Biochemist: An aspartate sits in a loop at this site, a negative charge beside strands rich in leucine and valine. It belongs to our target, a bacterial metallo-beta-lactamase domain-containing protein, and the binder is a nanobody.

The target sequence is: MEGHDLVIIDAGHTDTAVSTCLYVPSAGLLVGGDVVYNGIHVYLGETDLRTRRDWIETLDRIESLSPTAVVAGHKKPDNQDAPGIIAETRQYLRDFDELNRSTSTAHELYEAMLARHPDRANPGSLWEASNAVKKQP

The starting nanobody is: DVQLVESGGGLVQPGGSLRLSCAASESIFGINVLAWYRQGPGEQRELVAVIVLSGLTLYADSVKGRFTISRDNAKNMVYLLMSNLRPEDTAVYYCNRLGGSPWGQGTQVTVSS

Computed backbone of the complex, before any changes:
Amino acid sequence: MEGHDLVIIDAGHTDTAVSTCLYVPSAGLLVGGDVVYNGIHVYLGETDLRTRRDWIETLDRIESLSPTAVVAGHKKPDNQDAPGIIAETRQYLRDFDELNRSTSTAHELYEAMLARHPDRANPGSLWEASNAVKKQP
Amino acid sequence: DVQLVESGGGLVQPGGSLRLSCAASESIFGINVLAWYRQGPGEQRELVAVIVLSGLTLYADSVKGRFTISRDNAKNMVYLLMSNLRPEDTAVYYCNRLGGSPWGQGTQVTVSS
Repeated sequence: MEGHDLVIIDAGHTDTAVSTCLYVPSAGLLVGGDVVYNGIHVYLGETDLRTRRDWIETLDRIESLSPTAVVAGHKKPDNQDAPGIIAETRQYLRDFDELNRSTSTAHELYEAMLARHPDRANPGSLWEASNAVKKQP
Repeated sequence: DVQLVESGGGLVQPGGSLRLSCAASESIFGINVLAWYRQGPGEQRELVAVIVLSGLTLYADSVKGRFTISRDNAKNMVYLLMSNLRPEDTAVYYCNRLGGSPWGQGTQVTVSS
């Protein structure tokens, strides 16, 4: 765990303006911080289409490291630190963009996303994001 | 969305100890990964220590064996116990989610004789 094997990865804009990941090659461990969500509705209220696409590119980059464990910054306490949460976060972002295009109101987007992701906690983040994106020109 | 306020900095002699505190504006049970950073004069902000809710800790090589990060989730606090301080530890210290923003004001630690 300790020593010279920490790799710092600049993650750019994710749920907020600046994010960082840590990679521990000797342990196959990625500490994803705010880049990766595990069983929690993703906070998208400060994002737009470009930053969400950049976020997906970041997810692709960290996935290419082939980590064996991924620690999310936002996590259901009992979930495993499974590497598959990188792909799950990416799919959440894609679903949000898809459903934003196919819905008219924040309420419609919110309900559609809940139906698509029924097991994620903290739907308040989704409500905030749904309102924020429907106010954007 | 959570605000983190750093405190506990000050002037200390080489070899001394200091404990920094980080108070959260709301519960940190929902924040899985917390960290301390520092920024010395003319330097980029660098990671010092990380603590995961599971108890996992990670340290920058420059502070390994001298610094201890801890969290008290019931009190919404993160701590950094710094021992055997050196002049190169002089910096503004920040607490945050790993790589997140916004940043607080930080707390100044000055190690000088």

What kind of evidence do we have?

Structural biologist: Every structure and binding effect we discuss is computed, and none is measured. Residues are numbered sequentially along each chain, not by an antibody scheme.

Biochemist: The first mutant combines V33I in the nanobody's CDR1 with L98F in CDR3. What happens?

Structural biologist: Predicted affinity rises sharply. The starting nanobody has no reliable placement on the target, but this one settles in. Its I33 rests against target V31, V71, A72 and G73, while F98 lies against target T20, C21, L22, V31 and G33. Both side chains grow while staying nonpolar, so they probably cover this hydrophobic surface more fully, though I can't divide the credit. This becomes the working design.

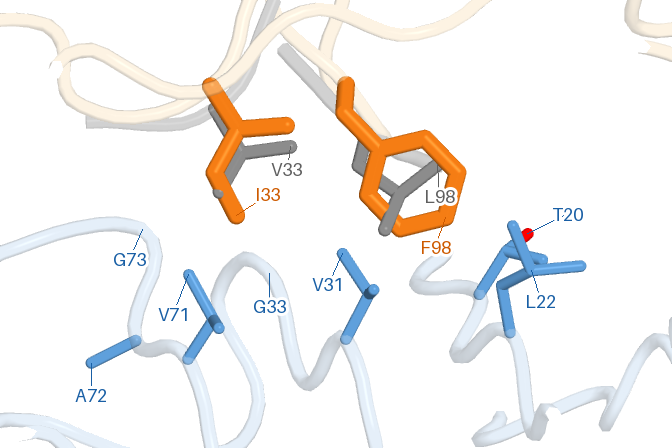
Binder changes V33I and L98F, with old side chains gray and new ones orange, beside target T20, L22, V31, G33, V71, A72 and G73 in blue. These views use one predicted model apiece and draw its polar contacts as dashes; a bond that most other predictions lack is treated as absent in the text.

Biochemist: What about Y59T, in CDR2?

Structural biologist: It is predicted to be advantageous. Tyrosine and threonine both merely graze target L6. Elsewhere, binder V50 gains contact with target L22, and binder I33 loses target A72. That suggests a small shift in seating, but doesn't clearly explain the gain. The working design keeps T59.

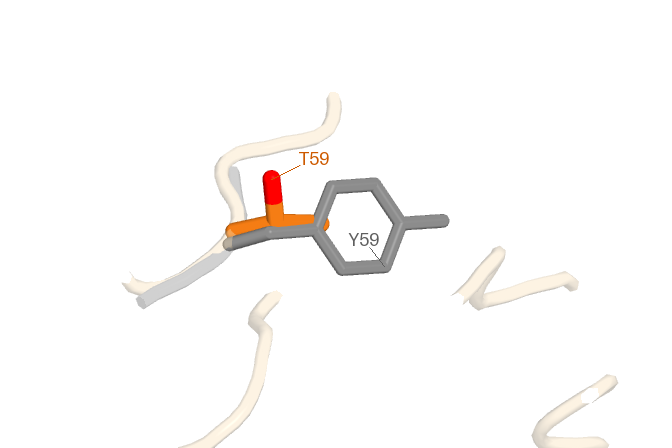
Binder change Y59T, with no target residue near enough to be drawn.

Biochemist: Suppose F98L puts the original leucine back.

Structural biologist: The modelled interaction gets much weaker. In the working design, F98 touches target T20, L22, V31 and G33, whereas leucine reaches only L22 and V31. The broad, flat ring apparently spans a patch that the smaller side chain cannot. F98 stays.

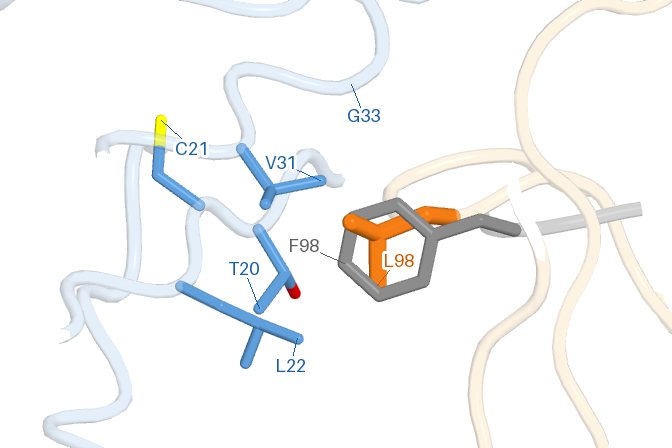
Binder change F98L beside target T20, C21, L22, V31 and G33.

Biochemist: And lysine there, F98K?

Structural biologist: That mutant is far less likely to bind, by the model. It has no dependable pose, so I can't say what replaces the ring's contacts. A likely reason is the cost of taking a charge out of water and putting it against target L22 and V31.

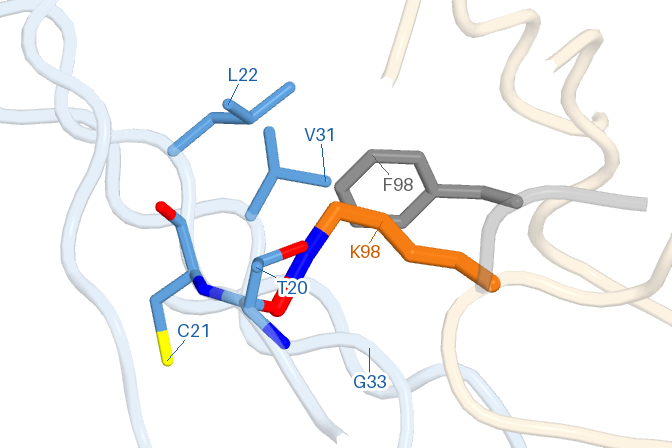
Binder change F98K with target T20, C21, L22, V31 and G33.

Biochemist: Next door in CDR3, what does R97W do?

Structural biologist: It is predicted to be damaging. Binder R97 forms a salt bridge with target D34, the aspartate you began with. Tryptophan has no charge to offer and finds no consistent contact of its own, so the lost pairing probably explains the drop. We keep arginine.

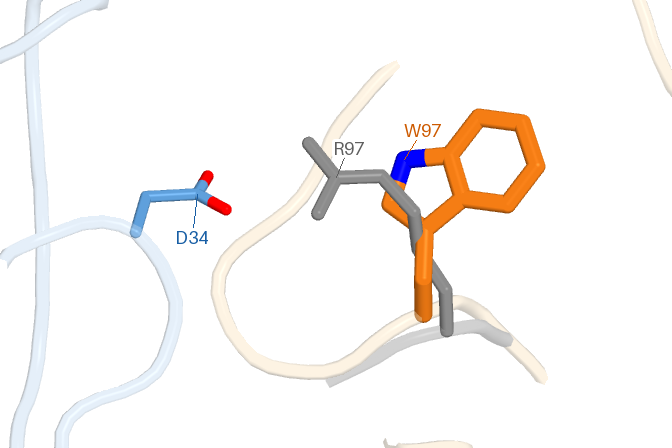
Binder change R97W near target D34.

Biochemist: How does I33L together with F98Y fare?

Structural biologist: Predicted affinity falls steeply. Binder L33 keeps isoleucine's contacts with target V31, V71 and G73, and adds A72. Y98 hydrogen-bonds to target T20 and still touches L22 and G33, but loses V31. Binder F29 also picks up target P77, while binder V50 leaves target L22. Perhaps accommodating the hydroxyl draws the ring off its hydrophobic seat, though either change could be responsible. A new hydrogen bond doesn't guarantee a gain, and neither change is kept.

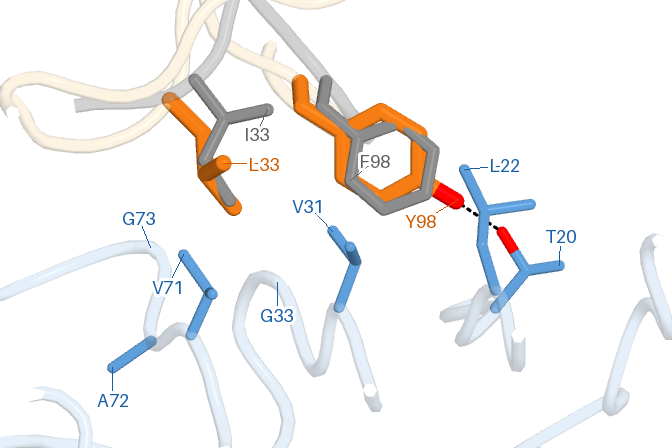
Binder changes I33L and F98Y among target T20, L22, V31, G33, V71, A72 and G73.

Biochemist: What about R97K, which retains the positive charge?

Structural biologist: It is expected to be a weaker binder. Lysine forms a salt bridge with target D34 just as arginine does, so the contacts don't explain the difference. Arginine's longer reach and flat guanidinium group may suit the carboxylate better. R97 remains.

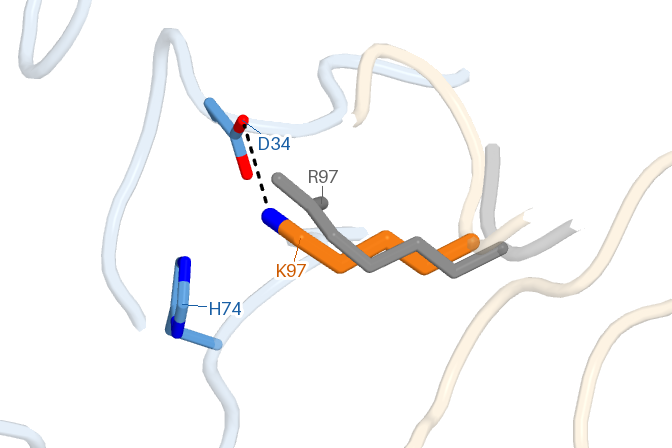
Binder change R97K near target D34 and H74.

Biochemist: And a larger ring, with F98W?

Structural biologist: That is predicted to be very damaging. Tryptophan hydrogen-bonds to the backbone of target T20 and lies against T20, C21 and L22, but gives up phenylalanine's contacts with V31 and G33. Binder K64 gains target E2, while binder V50 loses target L22. I infer that the larger ring sits differently and leaves part of the patch uncovered. The working design holds on to F98.

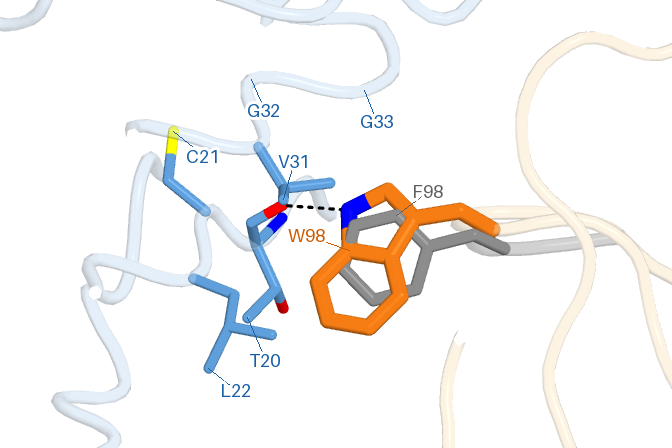
Binder change F98W beside target T20, C21, L22, V31, G32 and G33.

Biochemist: What if R97H accompanies F98W?

Structural biologist: By the model, binding is much less likely than for the working design. No trustworthy pose emerges. The mutant replaces both the arginine paired with target D34 and the ring lying on the strands. Histidine is shorter and mostly neutral, so it is probably a poor partner for aspartate, but F98W alone already carries a large predicted penalty.

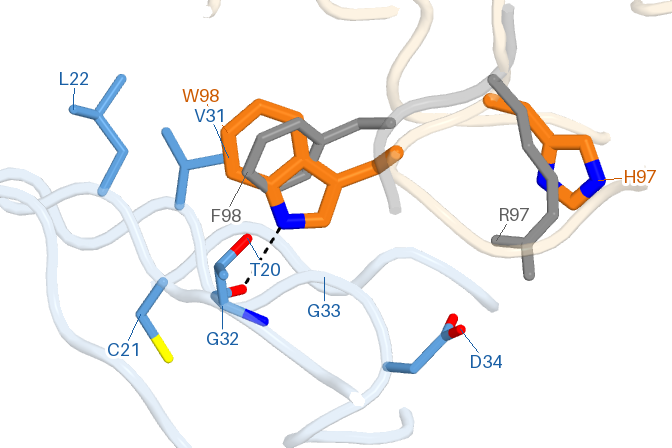
Binder changes R97H and F98W with target T20, C21, L22, V31, G32, G33 and D34.

Biochemist: Over in CDR1, what comes of N32V with I33L?

Structural biologist: Predicted affinity falls a long way. In the working design, N32 hydrogen-bonds to the backbone of target A72 and leans on G73 and K75, while I33 covers target V31, V71 and G73. The mutant can't be placed reliably. Both changes alter the shape that CDR1 presents, and I can't tell which matters more. Both are dropped.

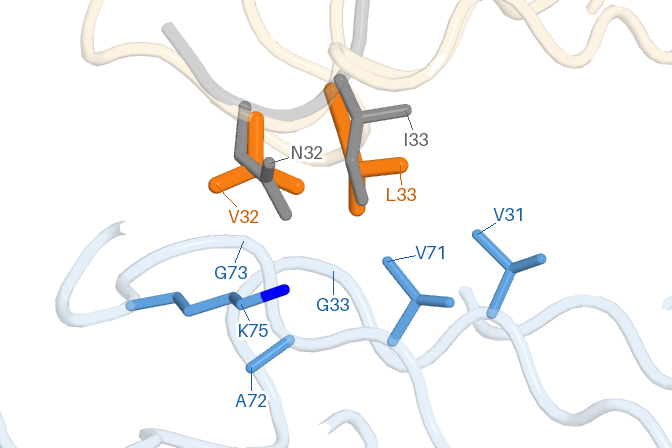
Binder changes N32V and I33L near target V31, G33, V71, A72, G73 and K75.

Biochemist: And N32F by itself?

Structural biologist: It is expected to be a much weaker binder, again without a settled pose. Phenylalanine cannot make asparagine's side-chain hydrogen bond, and its rigid ring may be too bulky beside the target loop around G73. That crowding is only an inference. The working design is unchanged.

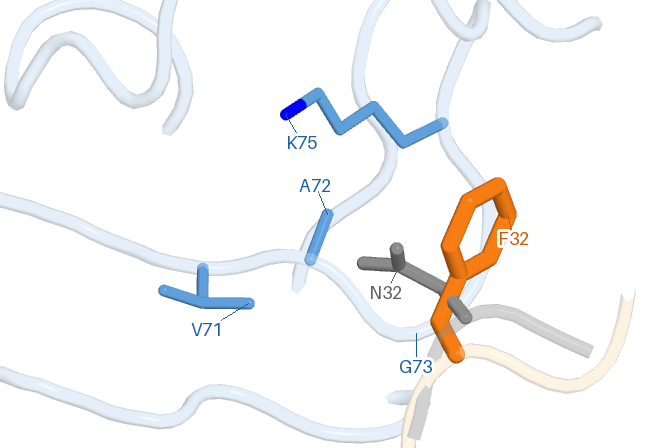
Binder change N32F beside target V71, A72, G73 and K75.

Biochemist: The next mutant carries F29R, I33A, V52T and F98L. What is the result?

Structural biologist: The combination is predicted to be severely damaging, and no convincing complex forms. Binder F29 has no lasting contact to lose. However, I33A and F98L shrink side chains that meet target V31, and V52T adds a hydroxyl where CDR2 touches target V71. F98L is costly on its own in the predictions, so the others' share is unclear.

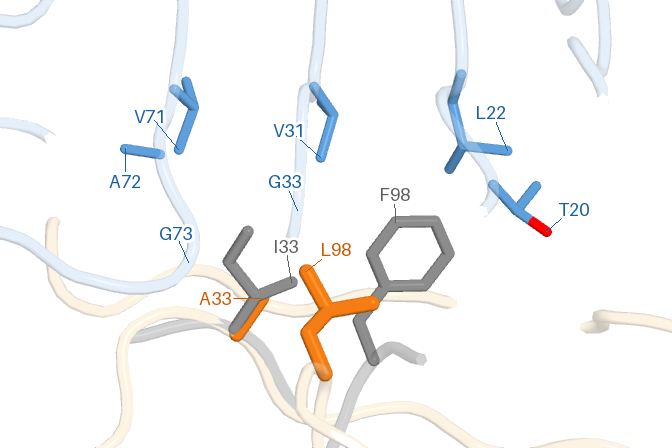
Binder changes F98L and I33A, laid onto the working design's pose, with target T20, L22, V31, G33, V71, A72 and G73.

Biochemist: What about I33A with V52L, one smaller and one larger?

Structural biologist: That mutant is far less likely to bind, by the model, and its position on the target is uncertain. Binder I33 and V52 both touch target V71 in the working design. Alanine probably leaves a gap that a longer residue at 52 doesn't fill, or the leucine may itself fit poorly. Neither change goes forward.

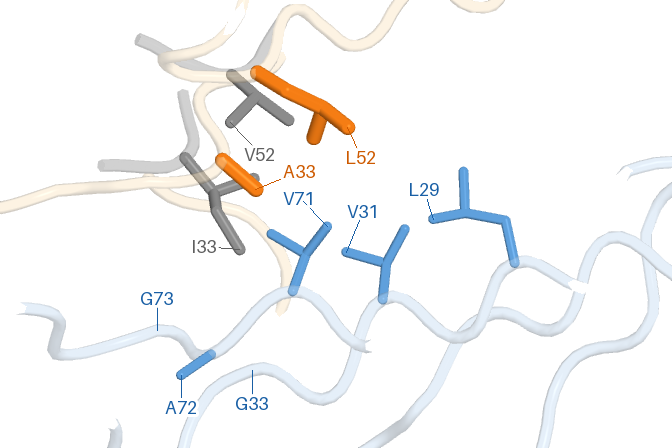
Binder changes I33A and V52L near target L29, V31, G33, V71, A72 and G73.

Biochemist: Now take F29L, G30L and N32I in CDR1, with T57Q in CDR2.

Structural biologist: The modelled interaction gets stronger. Binder positions 29 and 30 make no persistent contact before or after. I32 loses asparagine's hydrogen bond to target A72 but still rests on G73 and K75. Q57 just brushes target M1, whereas threonine has no regular partner. So that hydrogen bond is dispensable in this combination. Isoleucine may suit the glycine and the lysine's hydrocarbon stem, or the leucines may reshape CDR1, but the contacts don't single out a cause. All four changes enter the working design.

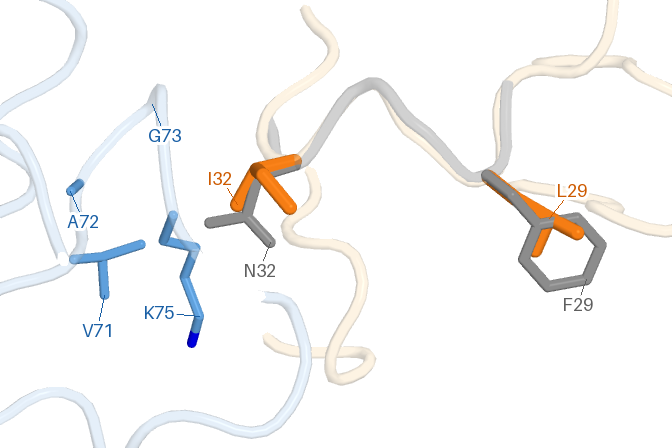
Binder changes N32I and F29L with target V71, A72, G73 and K75.

Biochemist: On that background, what do I33V and F98L do?

Structural biologist: Predicted affinity falls sharply. With these starting residues restored, the nanobody again lacks a well-defined pose. I33 covers target V31, V71 and G73, and F98 covers target T20, L22, V31 and G33. The other accumulated changes apparently can't compensate for trimming both, so I33 and F98 stay.

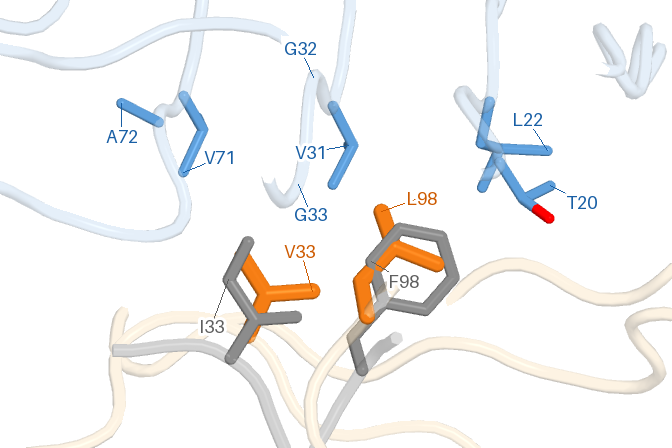
Binder changes I33V and F98L among target T20, L22, V31, G32, G33, V71 and A72.

Biochemist: Which design comes out best overall?

Structural biologist: The one carrying F29L, G30L, N32I, V33I, T57Q, Y59T and L98F. It is expected to be a far stronger binder than the start, although confidence in its modelled interface is only moderate.

Its sequence is: DVQLVESGGGLVQPGGSLRLSCAASESILLIIILAWYRQGPGEQRELVAVIVLSGLQLTADSVKGRFTISRDNAKNMVYLLMSNLRPEDTAVYYCNRFGGSPWGQGTQVTVSS

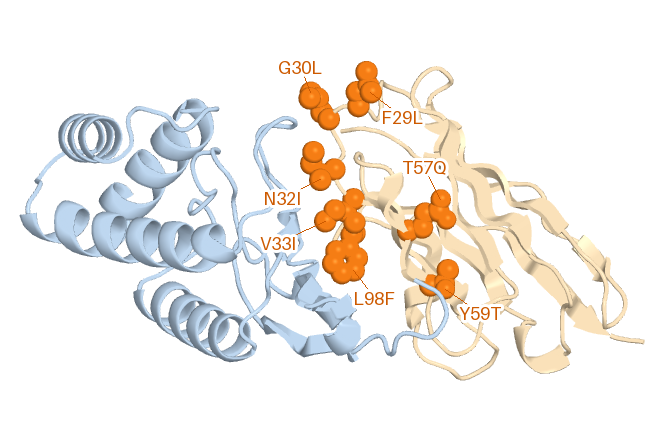
The whole final complex, with the target pale blue, the binder pale orange and side chains that differ from the start as orange spheres.

Biochemist: So what does this target want from a binder?

Structural biologist: The predictions favor closely fitted hydrophobic cover for its strands. The clearest preference is phenylalanine at binder position 98, over target L22 and V31. Beside it, arginine at 97 is favored for pairing with target D34, even over lysine. Isoleucine at 33 spans target V31 and V71, though it is never changed alone. Position 32 accommodates asparagine or, with its accompanying changes, isoleucine.

Around that core, binder L47 and V50 meet target L22, binder V52 meets target V71, binder L56 meets target M1 and L29, and binder L58 meets target M1 and V24. Binder K64 hydrogen-bonds to the backbone of target H4. Binder D61 lies near target D5, a possible repulsion that no mutant tests.

The predictions disfavor leucine, lysine or tryptophan at 98, tryptophan at 97, phenylalanine at 32, and every tested combination that replaces I33, including the one with tyrosine at 98. On this surface, they favor preserving the nonpolar fit over adding bulk or hydrogen bonds at its expense.